A binder for this site has to cover hydrophobic side chains while living alongside the charged and polar groups around them. The target, cancer-related nucleoside-triphosphatase isoform X1 from Gnathostomata, presents leucine, valine and proline on helices, bordered by lysine, glutamate and a polar loop. The starting design is a 63-residue minibinder with two helices. All structures here are models, and the effects on binding are computed estimates that no experiment has tested.

Target sequence: MRGRKGGASGRRRRGLGHGQGLNPRRDPRPGLTGMARHVFLTGPPGVGKTTLIQKASEVLKSSGVPVDGFYTEEVRQGGRRIGFDVVTLSGMRGVLSRIGSEPPPGKRECRVGQYVVDLTSFEHLALPVLRNAGSSSGPGQRVCVIDEIGKMELFSQPFIQAVRQTLCTPGTVVLGTIPVPKGKPLALVEEIRNRNDIQVFSVTKENRNHLLPDIVRCVQSGRK

Starting binder: QKAAIEAYYMRLVRQAQEGIERRRRARRAAGPEGAEEEDERDDDREMDEIFQLLLKYARLLNQ

Structure prediction before any mutation:
Amino acid sequence: MRGRKGGASGRRRRGLGHGQGLNPRRDPRPGLTGMARHVFLTGPPGVGKTTLIQKASEVLKSSGVPVDGFYTEEVRQGGRRIGFDVVTLSGMRGVLSRIGSEPPPGKRECRVGQYVVDLTSFEHLALPVLRNAGSSSGPGQRVCVIDEIGKMELFSQPFIQAVRQTLCTPGTVVLGTIPVPKGKPLALVEEIRNRNDIQVFSVTKENRNHLLPDIVRCVQSGRK
Amino acid sequence: QKAAIEAYYMRLVRQAQEGIERRRRARRAAGPEGAEEEDERDDDREMDEIFQLLLKYARLLNQ
């Protein structure tokens, strides 16, 4: 069975008396490869990237695709955001970050804004799901969800290494998210944006409810 | 058999996307002061419609 089926695809509608300028970034462009292996979403915080990842994962699971990985969730207390958790697709949960006080004397801290990153907790949850890419997989390609490769996660050198290895692992398609460019470039994020085997979708409020078929189709195409 | 099922569901998805595009074009023509909360509820419903079509197709592929 060929894995090219699924999702809305390459339909072009021009000159038919309809508006064609909804969002020029909604259509994935044929890349230099023509067959991207991995799919990443980018877009501002709160635009719906995690929702799209979760829905795409459910569609893929329903088609029989093995899907693992992790996503991140806000943690709120009394309506105030106090940090973020890592949640694996298998249901394990732990701290990514919390609003933090001053670190103990002599300790380095990893901080983004008011949030202190708990690297030990993050690595405990994230590294095993990335590093298990070649074990116990059934036939066919699996999908590894990585939401998000951002400032907090990138304090972890082992995570950076695991992401690079996963992107090169035969039998694995990554479905992930990266932040929009803001301030100083993040090296791994820019590497991902520039890889010829990665399709990046820019998610906006204008296109988010159209993209799901295209995301699923591209992931299935990357599985061969 | 599977090619015919794929064509059927992809047509339905395409029709849903076209409807969303028409609605967004009409909202832009009405200006930014339009019913923005109604727009968000419509967007959520439209996303769910496409999601349910894709789930139905995915389940057929898994049989």

Each candidate carries one or more swaps and is compared with its parent, the best design so far.

## Candidate 1: R14K

The swap R14K, in the binder's first helix, leaves predicted affinity about the same, and the parent stays. Neither arginine nor lysine keeps a lasting contact with the target, and the positive charge is conserved. Elsewhere, binder Q17 meets target P213 and binder E21 hydrogen-bonds to target H210, without evident benefit.

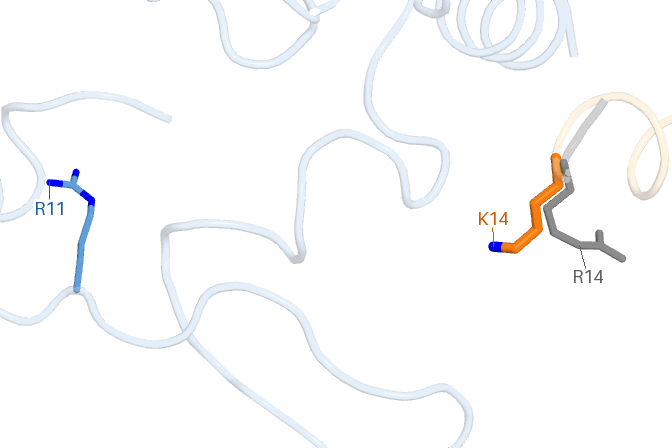
R14K is shown with target R11, with the old side chain in gray, the new one in orange and the target residue in blue. Each close-up shows one of several predicted models, with close polar atoms joined by dashes; a bond that most other predictions lack is treated as absent in the text.

## Candidate 2: L55I

In the second helix, L55I is predicted to be tolerated, with no gain, and is not kept. Leucine rests against target V59. Its isomer isoleucine touches both V59 and E58 in a shifted pose, where binder M47 also reaches target R208. Either aliphatic shape seems adequate here.

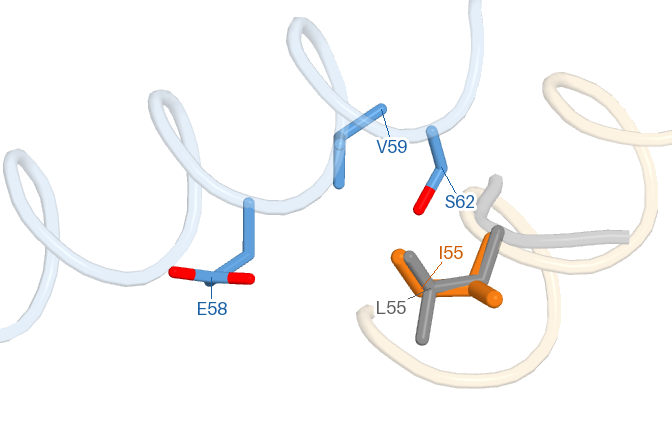
L55I is shown with target E58, V59 and S62.

## Candidate 3: I20W

With I20W in the first helix, predicted affinity rises sharply, and this candidate becomes the parent. Isoleucine lies against target H210, whereas tryptophan has no consistent partner in the new, shifted pose. Hydrogen bonds from binder R24 to the target E206 backbone and from binder E46 to target N209 also disappear. The bulky indole may favor a different seating of the binder, but the contacts do not explain the gain.

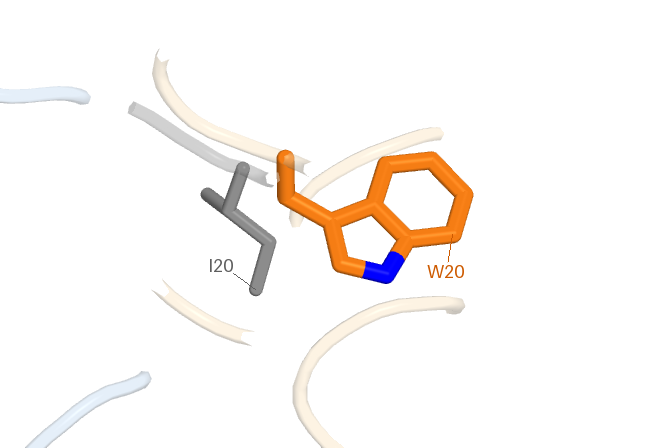
I20W is shown with the old binder laid onto the new pose and no target residue near enough to draw.

## Candidate 4: D48S

The second-helix swap D48S scores far below the parent and is dropped. Aspartate has no stable target contact, yet the serine variant cannot be placed reliably on the target. Losing the charge might disturb the binder's own helix or its longer-range attraction to the target, though no contact establishes either explanation.

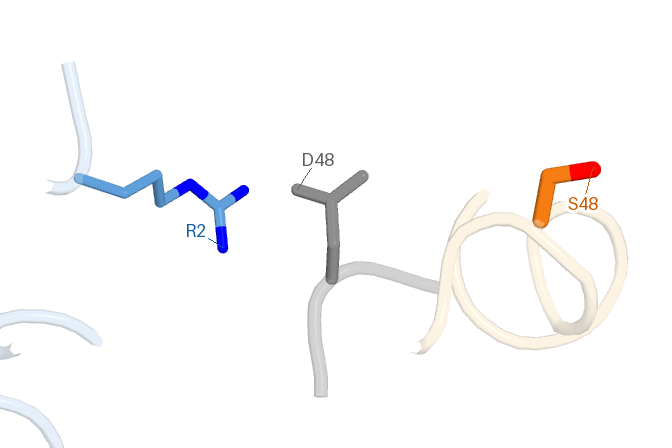
D48S is shown with target R2, the variant laid onto the parent's pose.

## Candidate 5: D39L

D39L, also in the second helix, scores level with the parent and is set aside. Neither residue engages the target persistently. Set beside D48S, this shows that two aspartates without direct partners can respond very differently to replacement.

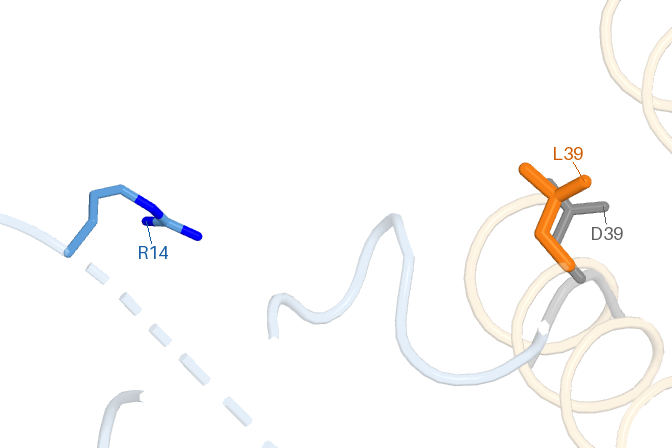
D39L is shown with target R14.

## Candidate 6: F51Y

The modelled interaction is essentially unchanged by F51Y in the second helix, so phenylalanine stays. Both rings lie against target K55, E58, V59 and L212, suggesting that this surface accepts an aromatic ring with or without a hydroxyl. A new salt bridge from binder E40 to target K205 and a restored hydrogen bond from binder E46 to target N209 bring no net advantage.

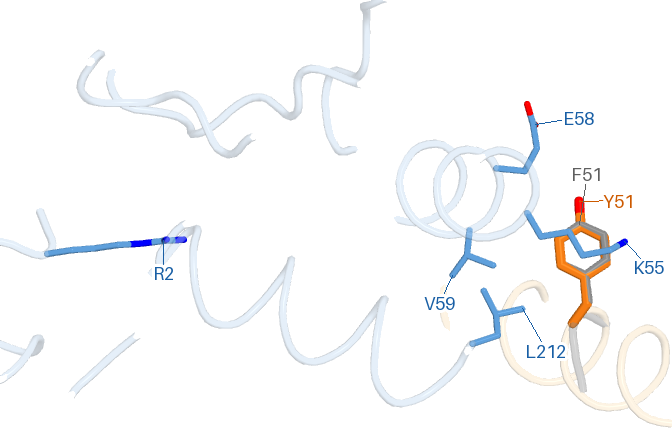
F51Y is shown with target R2, K55, E58, V59 and L212.

## Candidate 7: E46V

E46V, in the second helix, is predicted to boost binding and is carried forward. The parent's glutamate touches target N209 without hydrogen-bonding to it, and valine keeps that contact. A small nonpolar group may suit the spot because it avoids the cost of stripping water from a carboxylate.

The pose also moves. Binder Q17 hydrogen-bonds to the target N209 backbone, binder W20 settles against N209, and binder E21 hydrogen-bonds to target H210. Meanwhile, binder D43 gives up its earlier hydrogen bond and packing with N209, and binder A58 leaves target V59. The benefit may come from this whole rearrangement.

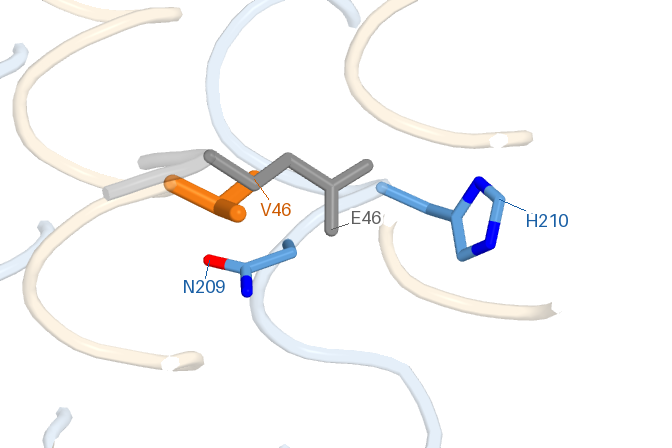
E46V is shown with target N209 and H210.

## Candidate 8: Q1S

At the binder's amino terminus, Q1S makes no appreciable difference to predicted affinity and is not adopted. Both residues are polar and neither holds on to the target, as expected for a loose chain end.

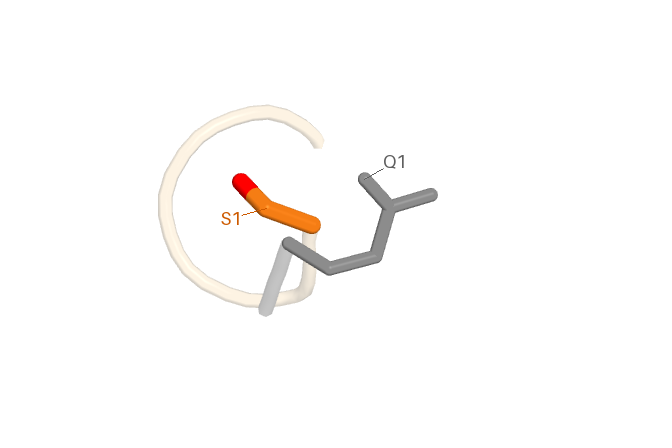
Q1S is shown with no target residue close enough to draw.

## Candidate 9: E40K and D44E

Together, the second-helix swaps E40K and D44E score about the same as the parent, which remains in place. Reversing the charge at binder position 40 removes a salt bridge to target K205. Binder D44 only grazes target R208, and the longer glutamate finds no regular partner. The salt bridge may be worth little because water competes for its charges, although the paired swaps could mask each other's effects.

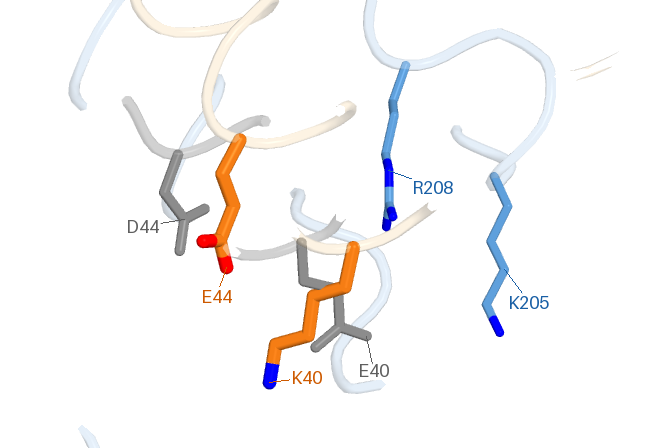
E40K and D44E are shown with target K205 and R208.

## Candidate 10: A4E and W20I

When A4E and W20I are combined in the first helix, predicted affinity falls steeply, and both are discarded. Binder position 4 has no sustained target contact in either form. Isoleucine touches target N209 and H210 just as tryptophan does, but the surroundings change. Binder Q17 moves its hydrogen bond from the backbone of N209 to that of H210, binder D43 loses a backbone hydrogen bond with N209, and binder M47 leaves target R208. Binder R24 regains its bond to the target E206 backbone.

Since I20W alone gives a large predicted gain, its reversal is the likelier cause, though a contribution from A4E cannot be excluded.

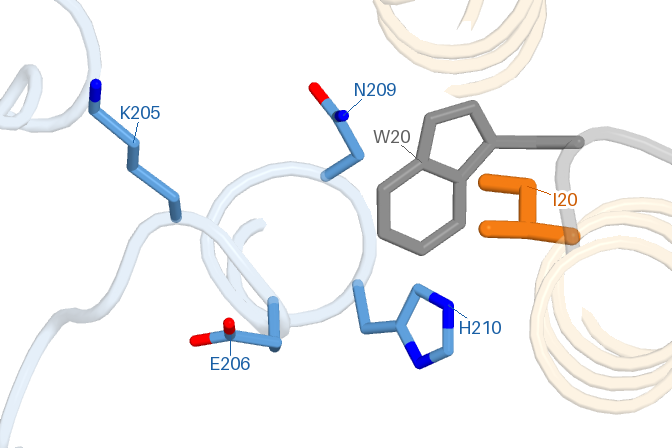
W20I is shown with target K205, E206, N209 and H210.

## Candidate 11: D43Q

D43Q in the second helix is predicted to be neutral, and the parent is retained. Aspartate makes a salt bridge with target R208 and a backbone hydrogen bond with target N209. Glutamine instead hydrogen-bonds to R208 and the target K205 backbone while lying against R208 and N209. Among other adjustments, binder D44 takes over the salt bridge, and binder W20 and V46 lose touch with N209. The gains and losses appear to cancel.

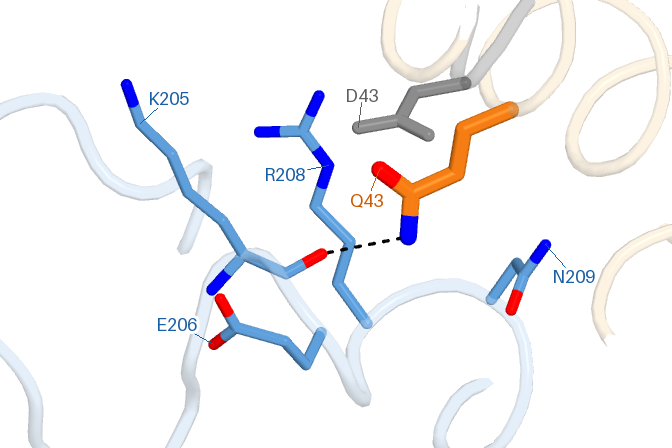
D43Q is shown with target K205, E206, R208 and N209.

## Candidate 12: E33G

Predicted affinity holds steady with E33G, in the loop joining the binder's helices, and the swap is not kept. Glycine removes a charge and frees the backbone, but neither residue makes a lasting contact with the target.

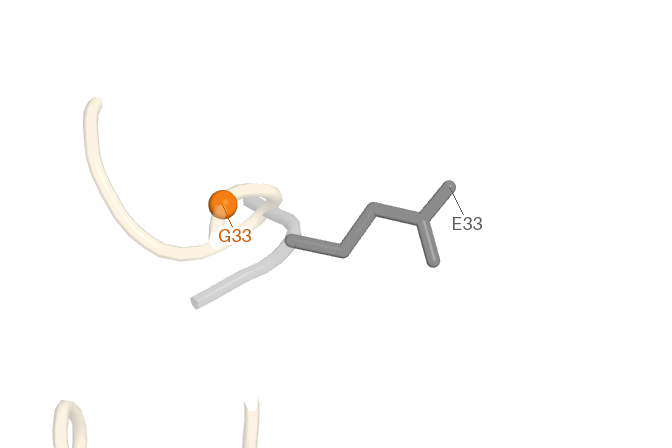
E33G is shown with the old binder laid onto the new pose and no target residue within drawing range.

## Candidate 13: D43T and Y57L

With D43T and Y57L, both in the second helix, the modelled interaction gets stronger, and this candidate becomes the parent. Threonine trades the salt bridge to target R208 for packing against that residue and preserves the backbone hydrogen bond with target N209. Its methyl group may suit the hydrocarbon portion of arginine. Binder R24 also comes to rest on target E206.

Position 57 has no regular target partner as tyrosine or leucine, but it could influence how the binder's helices fit together. Neither swap is tested alone, so the credit belongs to the pair.

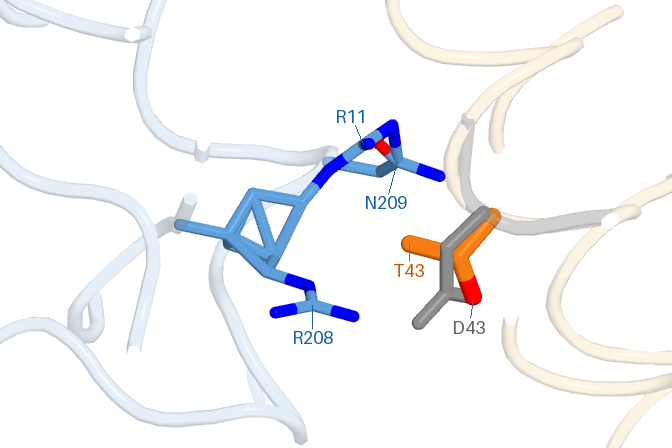
D43T is shown with target R11, R208 and N209, the old binder laid onto the new pose.

## Candidate 14: E21L and F51D

Pairing E21L in the first helix with F51D in the second is predicted to be severely damaging, and the parent stands. In the parent, binder E21 hydrogen-bonds to target H210, and binder F51 covers target K55, E58, V59 and L212. The variant has no dependable pose to inspect. Leucine cannot supply that side-chain hydrogen bond, and aspartate would put a negative charge beside hydrophobic residues and E58. Either change, or both, could account for the loss.

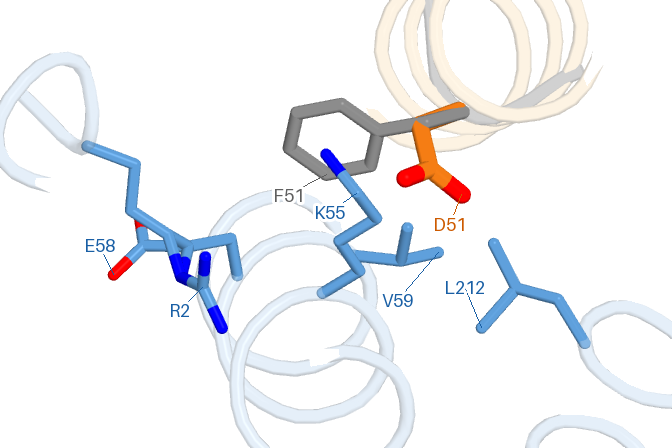
F51D is shown with target R2, K55, E58, V59 and L212, the variant laid onto the parent's pose.

## Candidate 15: W20Q

W20Q in the first helix is predicted to diminish binding, so tryptophan stays. Glutamine offers a hydrogen bond to target N209 in place of the indole's packing against N209 and H210. Binder E21 and T43 lose their hydrogen bonds to this loop, and binder R24 leaves target E206. A salt bridge from binder D44 to target R208 and contact between binder M47 and target L212 do not compensate. As the isoleucine comparisons also suggest, the large ring may matter through the way it seats its neighbors.

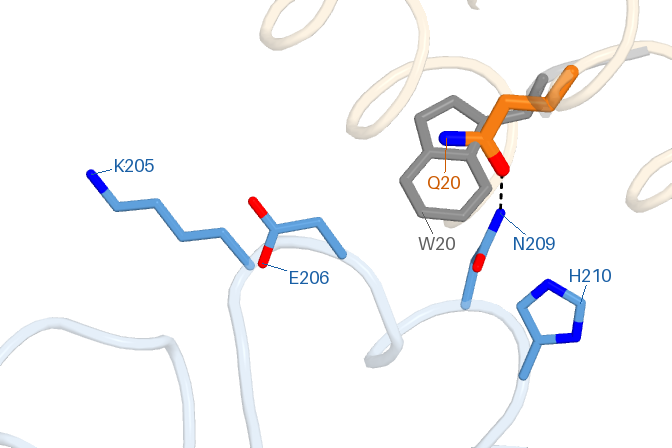
W20Q is shown with target K205, E206, N209 and H210.

## Candidate 16: E33G

Applied to the parent that now carries T43 and L57, E33G scores neither clearly above nor below it and is left out. The loop position again lacks a stable target contact with either residue, consistent with a linker that tolerates this change.

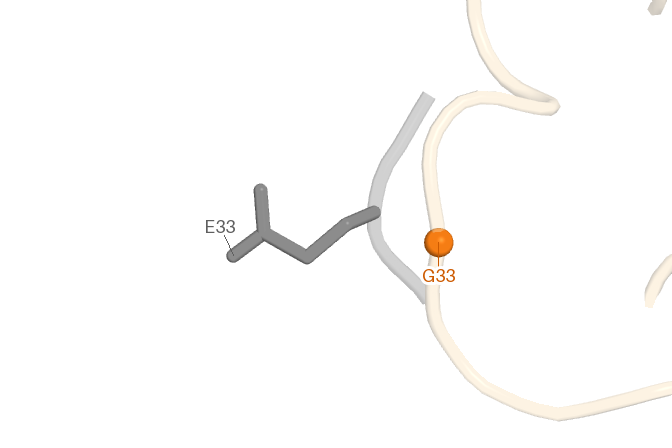
E33G is shown with no target residue near enough to include.

## The resulting design and what the target favors

Candidate 13 is the best design overall. It carries I20W, D43T, E46V and Y57L, scores far above the starting binder, and has a confidently predicted interface.

Final binder: QKAAIEAYYMRLVRQAQEGWERRRRARRAAGPEGAEEEDERDTDRVMDEIFQLLLKLARLLNQ

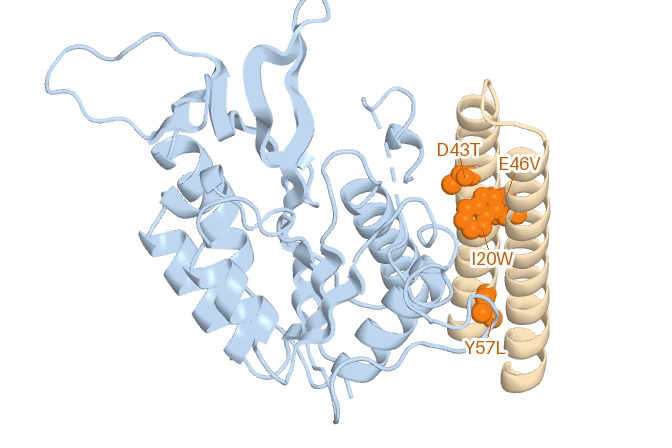
The whole final complex is shown with the target in pale blue, the binder in pale orange and the side chains that differ from the start as orange spheres.

The predictions favor a hydrophobic face on the binder's second helix. Binder M47, I50, F51, L54 and L55 together cover target L52, V59, L212 and P213 and the adjoining K55 and E58. Position 51 accepts phenylalanine or tyrosine, and position 55 leucine or isoleucine. The roles of M47, I50 and L54 are inferred from contacts alone, as are those of binder A58 and N62 near target S63.

Against the target loop from E206 to H210, the models favor packing combined with hydrogen bonds. Tryptophan is preferred to isoleucine or glutamine at binder position 20, valine to glutamate at 46, and threonine at 43 is favored when accompanied by leucine at 57. Binder Q17 and E21 supply polar partners for the target N209 backbone and H210.

The predictions argue against trading away the binder's W20, against combining a charge at 51 with a nonpolar residue at 21, and against serine in place of D48, despite that aspartate's lack of a direct partner. They give little reason to add peripheral salt bridges or hydrogen bonds for their own sake, especially at the expense of aromatic packing.